The starting design is a nanobody that lies across a largely helical surface of RNA polymerase subunit sigma-70 from Ruminococcus, using its three CDR loops and part of its framework.

Target sequence: MTETELTTRHWLNRAFYADKKAKALEMLVRQCRERAEGLSRCSEGNDKGRSDGAENGTENALMKLAEMERKADAQRVEAVNVLAEIQTIISGLHDDDLEAVLIHRYILFHTIEQTAEIMNYHPNTVKSKVKKAIQKLCTEMS

Starting nanobody: QVQLQESGGGLVQAGGSLRLSCAASGNIRSLKFMGWYRQAPGKEREFVAAIFGSGNTAYADSVKGRFTISRDNAKNTVYLQMNSLKPEDTAVYYCASVYRGYWGQGTQVTVSS

Folding the sequences together gives this model.
């Protein structure tokens, strides 16, 4: 496997890592929201003799939630943009079969075995088509 | 090394046209995959169009039918013809060889309604 083929495979994998990061940030947003909602309930239940720490904690949690939501939204947009970019570039191969194989592997994140099952190919055929598609794309991009 | 310099940006009314240019210093023949990207204020950078070594082109859905990417190898220049411009096309436009890691400084396009 050539250095340029490795670089092309890494370039294609950008969608996978952008998607994983977006999903991880979405999980953190849910955790931050649960914390902020829990603190808000405590503050609403407080008597008139409230503690300054409780009000500061609720405000801090809401500010952290807003920041995390902004980061998660930005990453989700980034992931969508990377996926759209890679899908559009793959369409530039002008070979429907090779394009479909790359979409399964790098856009839909299917394994070789899943791709083979869906496309009615032997797994070794999928591996060969992936290699051929990467070589063709590498030629177009180098 | 390769240096990329964008030009042709400016202020234009909706429905108007602009042509962006990207001049490359160095051997543009080794830069087979060239593209245009854009970044609006407060948004992430997004793909606009690409031209391959074969001459094949690819476009983001938001610009298909309105934008055309082309290359003039004699001038080592890549172009983006932008027609039927909309306010949502307002952004800094970057010429790039993303695969090779080369980026221009960007040129501002502002589309007023």
């Amino acid at each position: 496997m050539t250095e340029t083929e490795l670089t092309t495979r890494h370039w294609l994998n950008r969608a996978f890592y952008a998607d994983k990061k977006a999903k991880a940030l979405e999980m953190l947003v849910r955790q931050c929201r649960e914390r902020a909602e829990g603190l808000s309930r405590c503050s609403e239940g407080n008597d008139k003799g409230r503690s300054d720490g409780a009000e500061n904690g609720t405000e801090n949690a809401l500010m952290k939630l807003a920041e995390m939501e902004r980061k998660a939204d930005a990453q989700r947009v980034e992931a969508v943009n990377v996926l759209a970019e890679i899908q559009t570039i793959i369409s530039g191969l002008h070979d429907d079969d090779l394009e479909a194989v790359l979409i399964h592997r790098y856009i839909l994140f299917h394994t070789i075995e899943q791709t083979a099952e869906i496309m009615n190919y032997h797994p070794n055929t999928v591996k060969s088509k992936v290699k051929k598609a990467i070589q063709k794309l590498c030629t177009e991009m180098s | 090394q390769v240096q990329l310099q964008e030009s042709g940006g400016g202020l234009v009314q909706a429905g108007g046209s602009l042509r962006l240019s990207c001049a490359a210093s160095g051997n543009i023949r080794s830069l087979k995959f060239m593209g245009w990207y854009r970044q609006a204020p407060g948004k992430e950078r997004e793909f606009v169009a690409a031209i391959f070594g074969s001459g094949n082109t690819a476009y983001a859905d938001s610009v298909k039918g309105r934008f055309t990417i082309s290359r003039d190898n004699a001038k080592n220049t890549v172009y983006l013809q932008m027609n039927s411009l909309k306010p949502e096309d307002t952004a800094v436009y970057y010429c790039a060889s993303v695969y090779r890691g080369y980026w221009g400084q960007g040129t501002q396009v502002t589309v007023s309604s």

Numbering runs sequentially along each chain and follows no antibody scheme. The framework rests on the target's Glu85, Thr88 and Ile89, CDR2 reaches Gly92, His94 and Glu140, and CDR1 and CDR3 meet Met141 and Ser142. All structures and binding effects here come from computer prediction, with no laboratory measurement behind them. Every swap is in the nanobody, and each candidate is built on, and compared with, the best design so far.

What happens with Gly53Pro, Asn56Val and Tyr99Thr? In CDR2, Gly53 and Asn56 hydrogen-bond to the backbones of the target's Glu140 and Gly92, respectively. In CDR3, Tyr99 bonds to the target's Thr4 and Thr8 and lies against Trp11 and Met141.

Prediction: Computed binding goes down sharply, and the model cannot place the nanobody reliably. Proline lacks a backbone NH, valine has no polar side chain, and threonine has little reach, so any of them could be responsible.

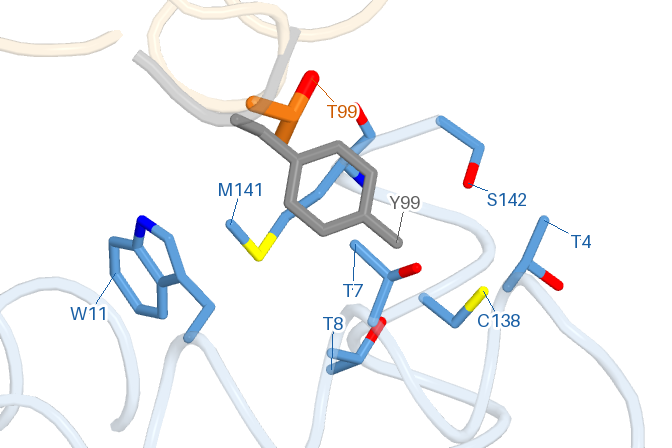
Tyr99Thr overlaid on the earlier pose near target Thr4, Thr8 and Trp11, with the old side chain gray, the new one orange and target residues blue. The close-ups each come from a single predicted structure, whose polar contacts are dashed; the discussion ignores those that don't recur across predictions.

What does Ala58Val do? This small CDR2 residue rests on the target's Thr88.

Prediction: Computed binding goes up, and the swap is kept. Valine touches Ile89 as well as Thr88, so its extra methyl groups probably fill space over a hydrophobic part of the helix.

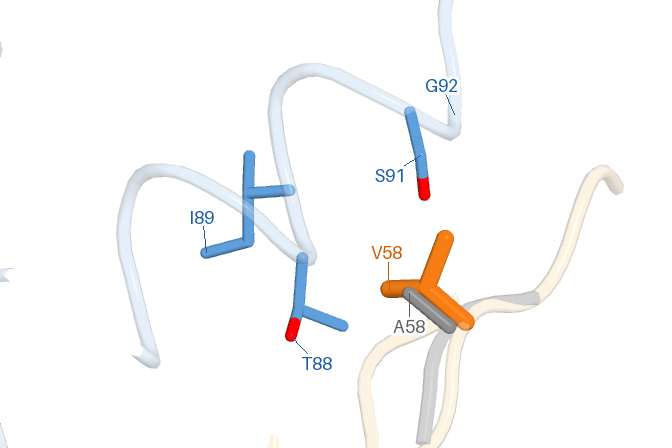
Ala58Val beside target Thr88 and Ile89.

How do Gly53Lys and Ser54Arg fare? Both original CDR2 residues hydrogen-bond to the target's Glu140.

Prediction: Down goes computed binding. Arg54 forms a salt bridge with Glu140 but also sits near the target's positively charged Lys136. The backbone-to-backbone bond at position 53 disappears, as does the contact between nanobody Lys32 and target Ser142. These costs may outweigh the salt bridge.

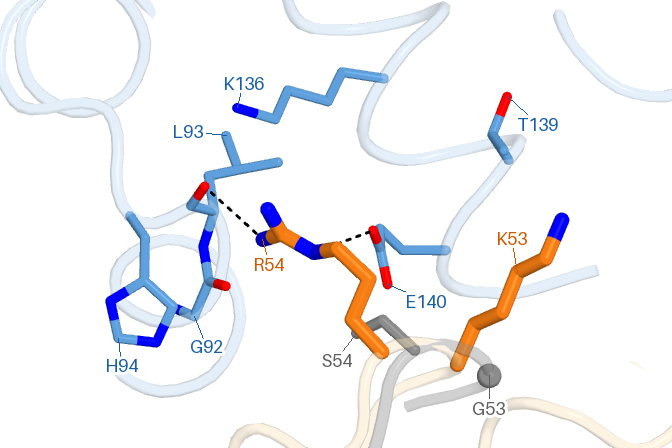
Gly53Lys and Ser54Arg near target Lys136 and Glu140.

What about Phe33Leu with Arg100Tyr? Phe33 in CDR1 lies against the target's Ile89 and Met141, while Arg100 in CDR3 has no lasting contact.

Prediction: The pair sends computed binding up, and both carry forward. Leu33 keeps the same partners, and Tyr100 grazes Ser142. The nanobody's Lys32 gains bonds to the backbones of Thr139 and Ser142, although CDR2 loses backbone bonds to Glu140. A smaller residue 33 may let CDR1 settle better, but neither swap is tested alone.

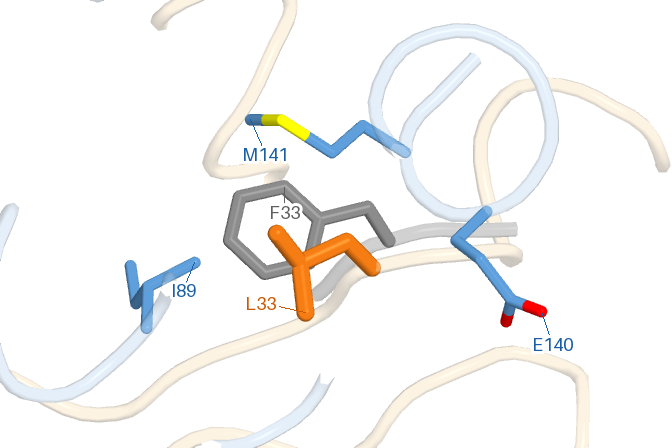
Phe33Leu beside target Ile89 and Met141.

Where do Leu33Ala, Phe52Leu and Tyr99Leu lead? Leu33 touches the target's Ile89 and Met141, and Phe52 in CDR2 covers Ile89, Gly92 and Glu140. Tyr99 bonds to Thr4 and Thr8 and contacts Thr7, Met141 and Ser142.

Prediction: Computed binding goes up, making this the best design so far. Ala33 and Leu52 give up Ile89, which the nanobody's Ala50 now reaches, and Gly53 regains its backbone bonding to Glu140. Leu99 forfeits tyrosine's hydrogen bonds but meets Trp11. Together, the smaller hydrophobic side chains seem to allow a closer fit.

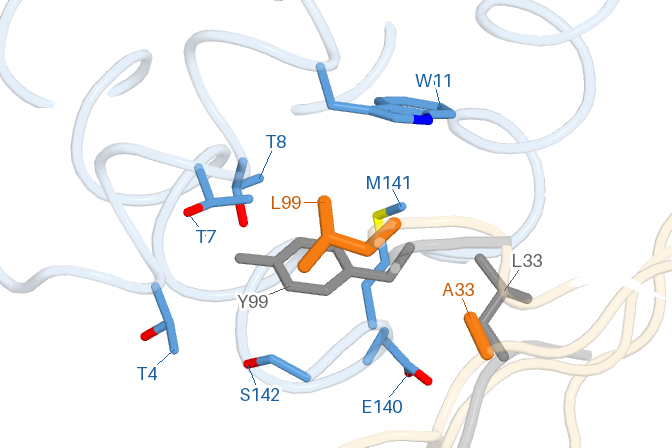
Tyr99Leu and Leu33Ala near target Thr7, Trp11 and Met141.

What follows from Tyr59Ile? Tyr59 in CDR2 only brushes the target's Thr88.

Prediction: Computed binding holds about level, so tyrosine stays. Isoleucine is just as marginal, which suggests that this position contributes little, and the contact between nanobody Ala50 and Ile89 lapses.

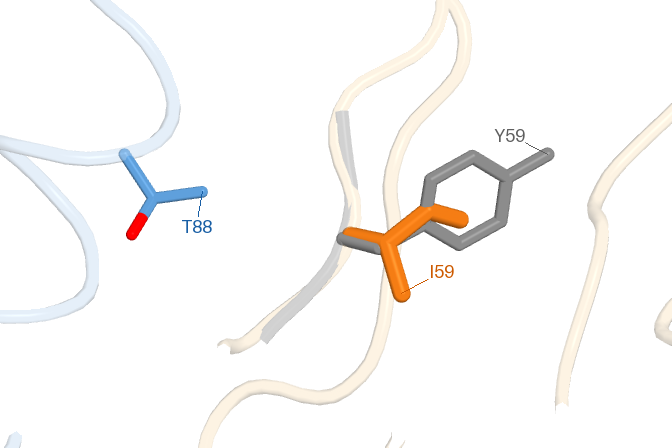
Tyr59Ile near target Thr88.

How does the interface respond to Lys32Tyr and Asn56Thr? Lys32 in CDR1 lies along the target's Met141 and bonds to the backbone of Ser142. Asn56 bonds to the Gly92 backbone and to His94.

Prediction: With these swaps computed binding goes far down, leaving no dependable pose. Lysine may suit the target's chain end better than a rigid, neutral ring does, and threonine may be too short to span asparagine's partners.

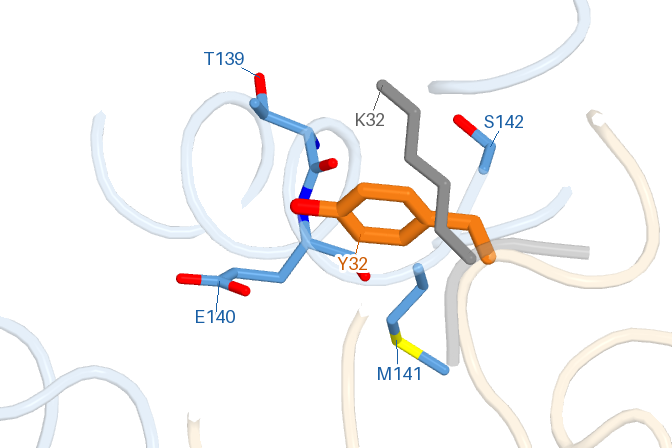
Lys32Tyr overlaid on the earlier pose near target Met141 and Ser142.

What comes of Val98Ile and Leu99Asp in CDR3? Val98 touches the target's Trp11, Ile89 and Met141, and its backbone bonds to Trp11. Leu99 contacts Thr7, Trp11, Met141 and Ser142.

Prediction: Computed binding goes down steeply, and no trustworthy placement emerges. Aspartate would put a charge against a largely nonpolar patch, a likely penalty, and isoleucine may add crowding.

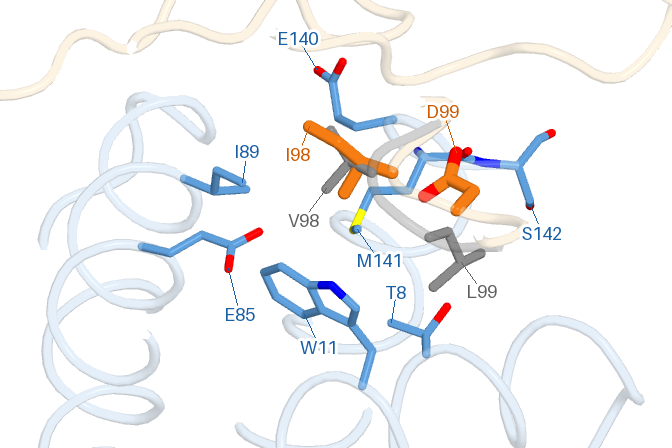
Leu99Asp and Val98Ile overlaid on the earlier pose near target Trp11, Ile89 and Met141.

What is the effect of Ser54Gly, Asn56Ser and Tyr100Gly? Ser54 bonds to the target's Glu140, Asn56 bonds to Gly92 and His94, and Tyr100 now rests on Thr7 and Ser142.

Prediction: This candidate takes computed binding down. Gly54 retains only backbone bonding to Glu140, Ser56 holds His94 but loses Gly92, and Gly100 has no stable partner. Ile89 passes from the nanobody's Ala50 to Leu52. The combined loss of side-chain contacts is the probable cause.

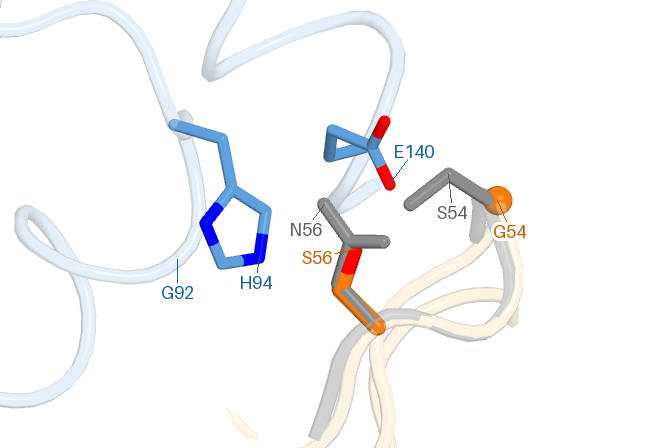
Asn56Ser and Ser54Gly near target Gly92, His94 and Glu140.

How about Ala50Trp, Val98Ile and Tyr100Lys? Ala50 in CDR2 sits on the target's Ile89, Val98 meets Trp11, Ile89 and Met141, and Tyr100 touches Thr7 and Ser142.

Prediction: The model finds no convincing arrangement, and computed binding goes a long way down. Tryptophan may not fit where alanine already reaches the helix. Val98Ile has now appeared twice with this result, but never alone, so its share is uncertain.

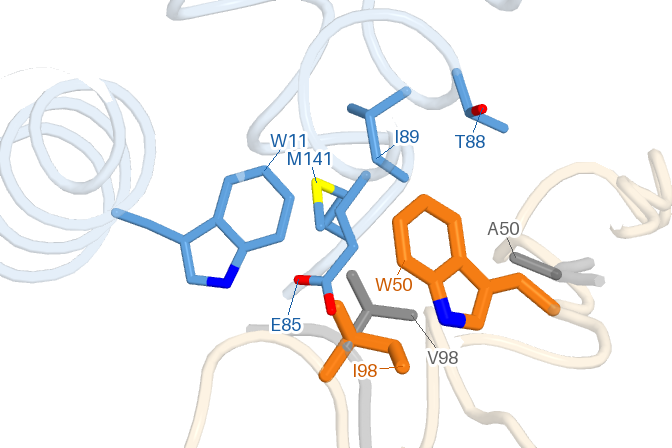
Val98Ile and Ala50Trp near target Trp11, Ile89 and Met141.

What do Asn56His and Val58Lys bring? Asn56 links the target's Gly92 and His94, and Val58 covers Thr88 and Ile89.

Prediction: Computed binding is essentially unchanged, and the pair is not adopted. His56 bonds to Glu140 instead, while Lys58 keeps Ile89 and bonds to the Ser91 backbone. The nanobody's Ala33 and Gly53 gain backbone bonds to Met141, but Lys32, Ala50 and Leu52 lose contacts. Gains and losses appear to cancel.

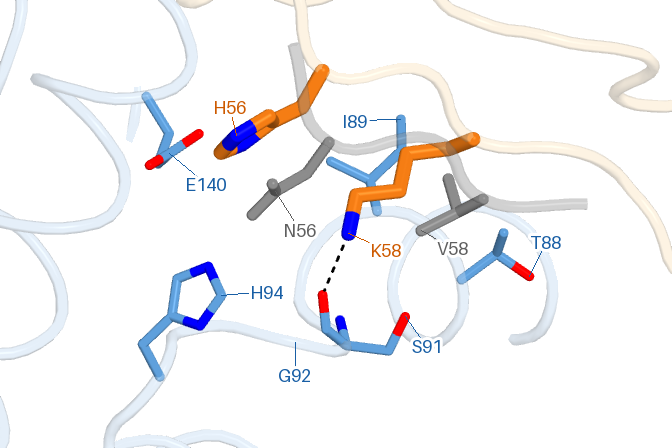
Val58Lys and Asn56His near target Ile89, Ser91, His94 and Glu140.

What happens with Ser30Thr? Ser30 in CDR1 skims the target's Met141 and Ser142.

Prediction: Computed binding scarcely moves, and serine remains. Threonine only grazes Met141, probably too far out for an added methyl group to matter.

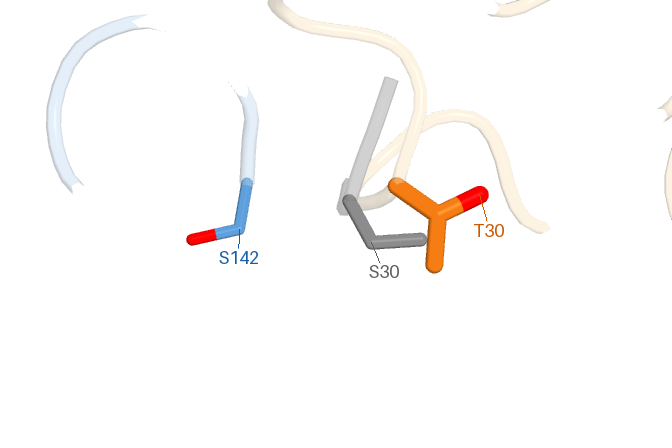
Ser30Thr near target Ser142.

How do Ala33Leu and Tyr59Arg turn out? Ala33 touches the target's Met141, and Tyr59 lies at the fringe of Thr88.

Prediction: Here computed binding goes down. Leu33 recovers Ile89 and adds a backbone bond to Met141, but the nanobody's Ala50 and Val98 both lose Ile89, and Val98 loses its bond to Trp11. Arg59 stays peripheral. Leucine plausibly displaces its neighbors, though arginine may also contribute.

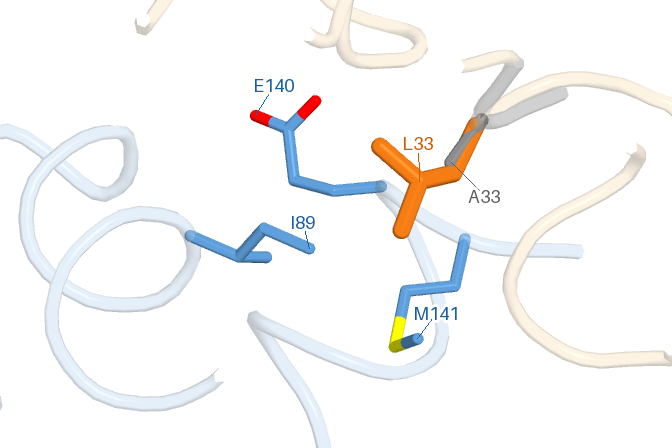
Ala33Leu beside target Ile89 and Met141.

What results from Arg29Ser, Asn56Ser and Val58Ala? Arg29 in CDR1 has no regular partner, Asn56 bonds to the target's Gly92 and His94, and Val58 rests on Thr88 and Ile89.

Prediction: The three swaps bring computed binding down. Ser29 remains unengaged, Ser56 hardly reaches Gly92 or His94, and Ala58 loses Ile89. The shortened CDR2 side chains are the likely reason, consistent with the earlier gain from valine alone.

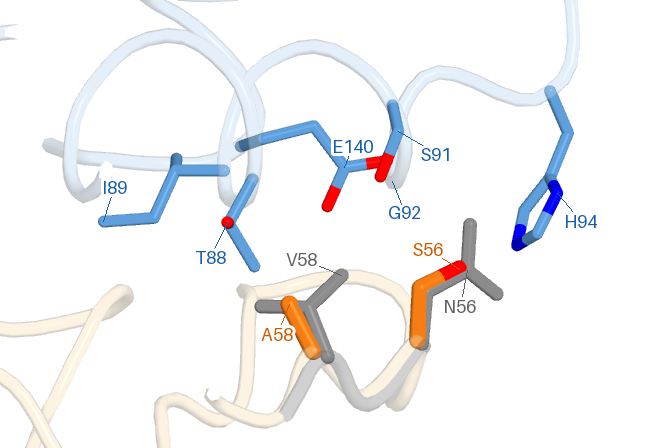
Asn56Ser and Val58Ala near target Thr88, Ile89, Gly92 and His94.

Where do Leu52Ser and Tyr100Thr take the design? Leu52 lies against the target's Gly92 and Glu140, and Tyr100 against Thr7 and Ser142.

Prediction: Computed binding goes down heavily, with no reliable pose. Since glycine at position 100 still allows a pose, losing leucine's nonpolar bulk is the stronger suspect, although the swaps are not separated.

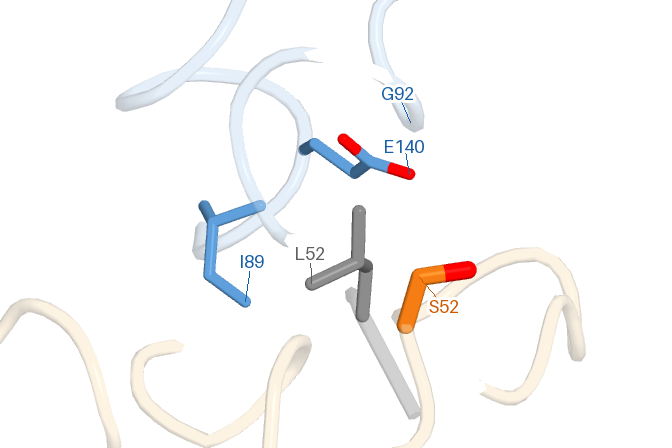
Leu52Ser near target Ile89, Gly92 and Glu140.

The best design overall carries Phe33Ala, Phe52Leu, Ala58Val, Tyr99Leu and Arg100Tyr. Its computed binding is far above that of the start, and its interface is predicted with confidence.

Final nanobody: QVQLQESGGGLVQAGGSLRLSCAASGNIRSLKAMGWYRQAPGKEREFVAAILGSGNTVYADSVKGRFTISRDNAKNTVYLQMNSLKPEDTAVYYCASVLYGYWGQGTQVTVSS

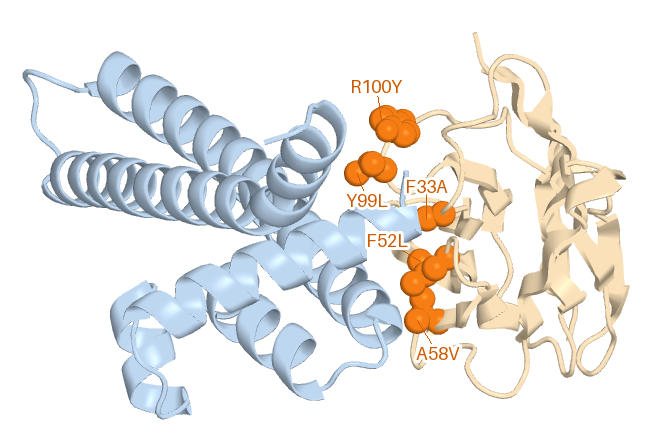
The final complex, with the target pale blue, the nanobody pale orange and the side chains that differ from the start as orange spheres.

So what does this target want? The predictions favor compact hydrophobic side chains around its Trp11, Ile89 and Met141, supplied by the nanobody's Ala33, Ala50, Val58, Val98 and Leu99. Valine at 58 is the only gain traced to a single swap. Leu52 covers the target's Gly92 and Glu140, and Tyr100 covers Thr7 and Ser142. The framework's Tyr37 and Phe47, never varied, hold the helix around Glu85.

At the rim, the predictions favor hydrogen bonding from the nanobody's Lys32 to Ser142, from Gly53 and Ser54 to Glu140, and from Asn56 to Gly92 and His94. Nanobody positions 30 and 59 seem to offer little. They disfavor bulk at 33 or 50, an aromatic ring at 32, small polar or acidic residues at 52 or 99, long basic residues at 53 and 54, and a shorter side chain at 56, though each of these warnings rests on swaps made in combination.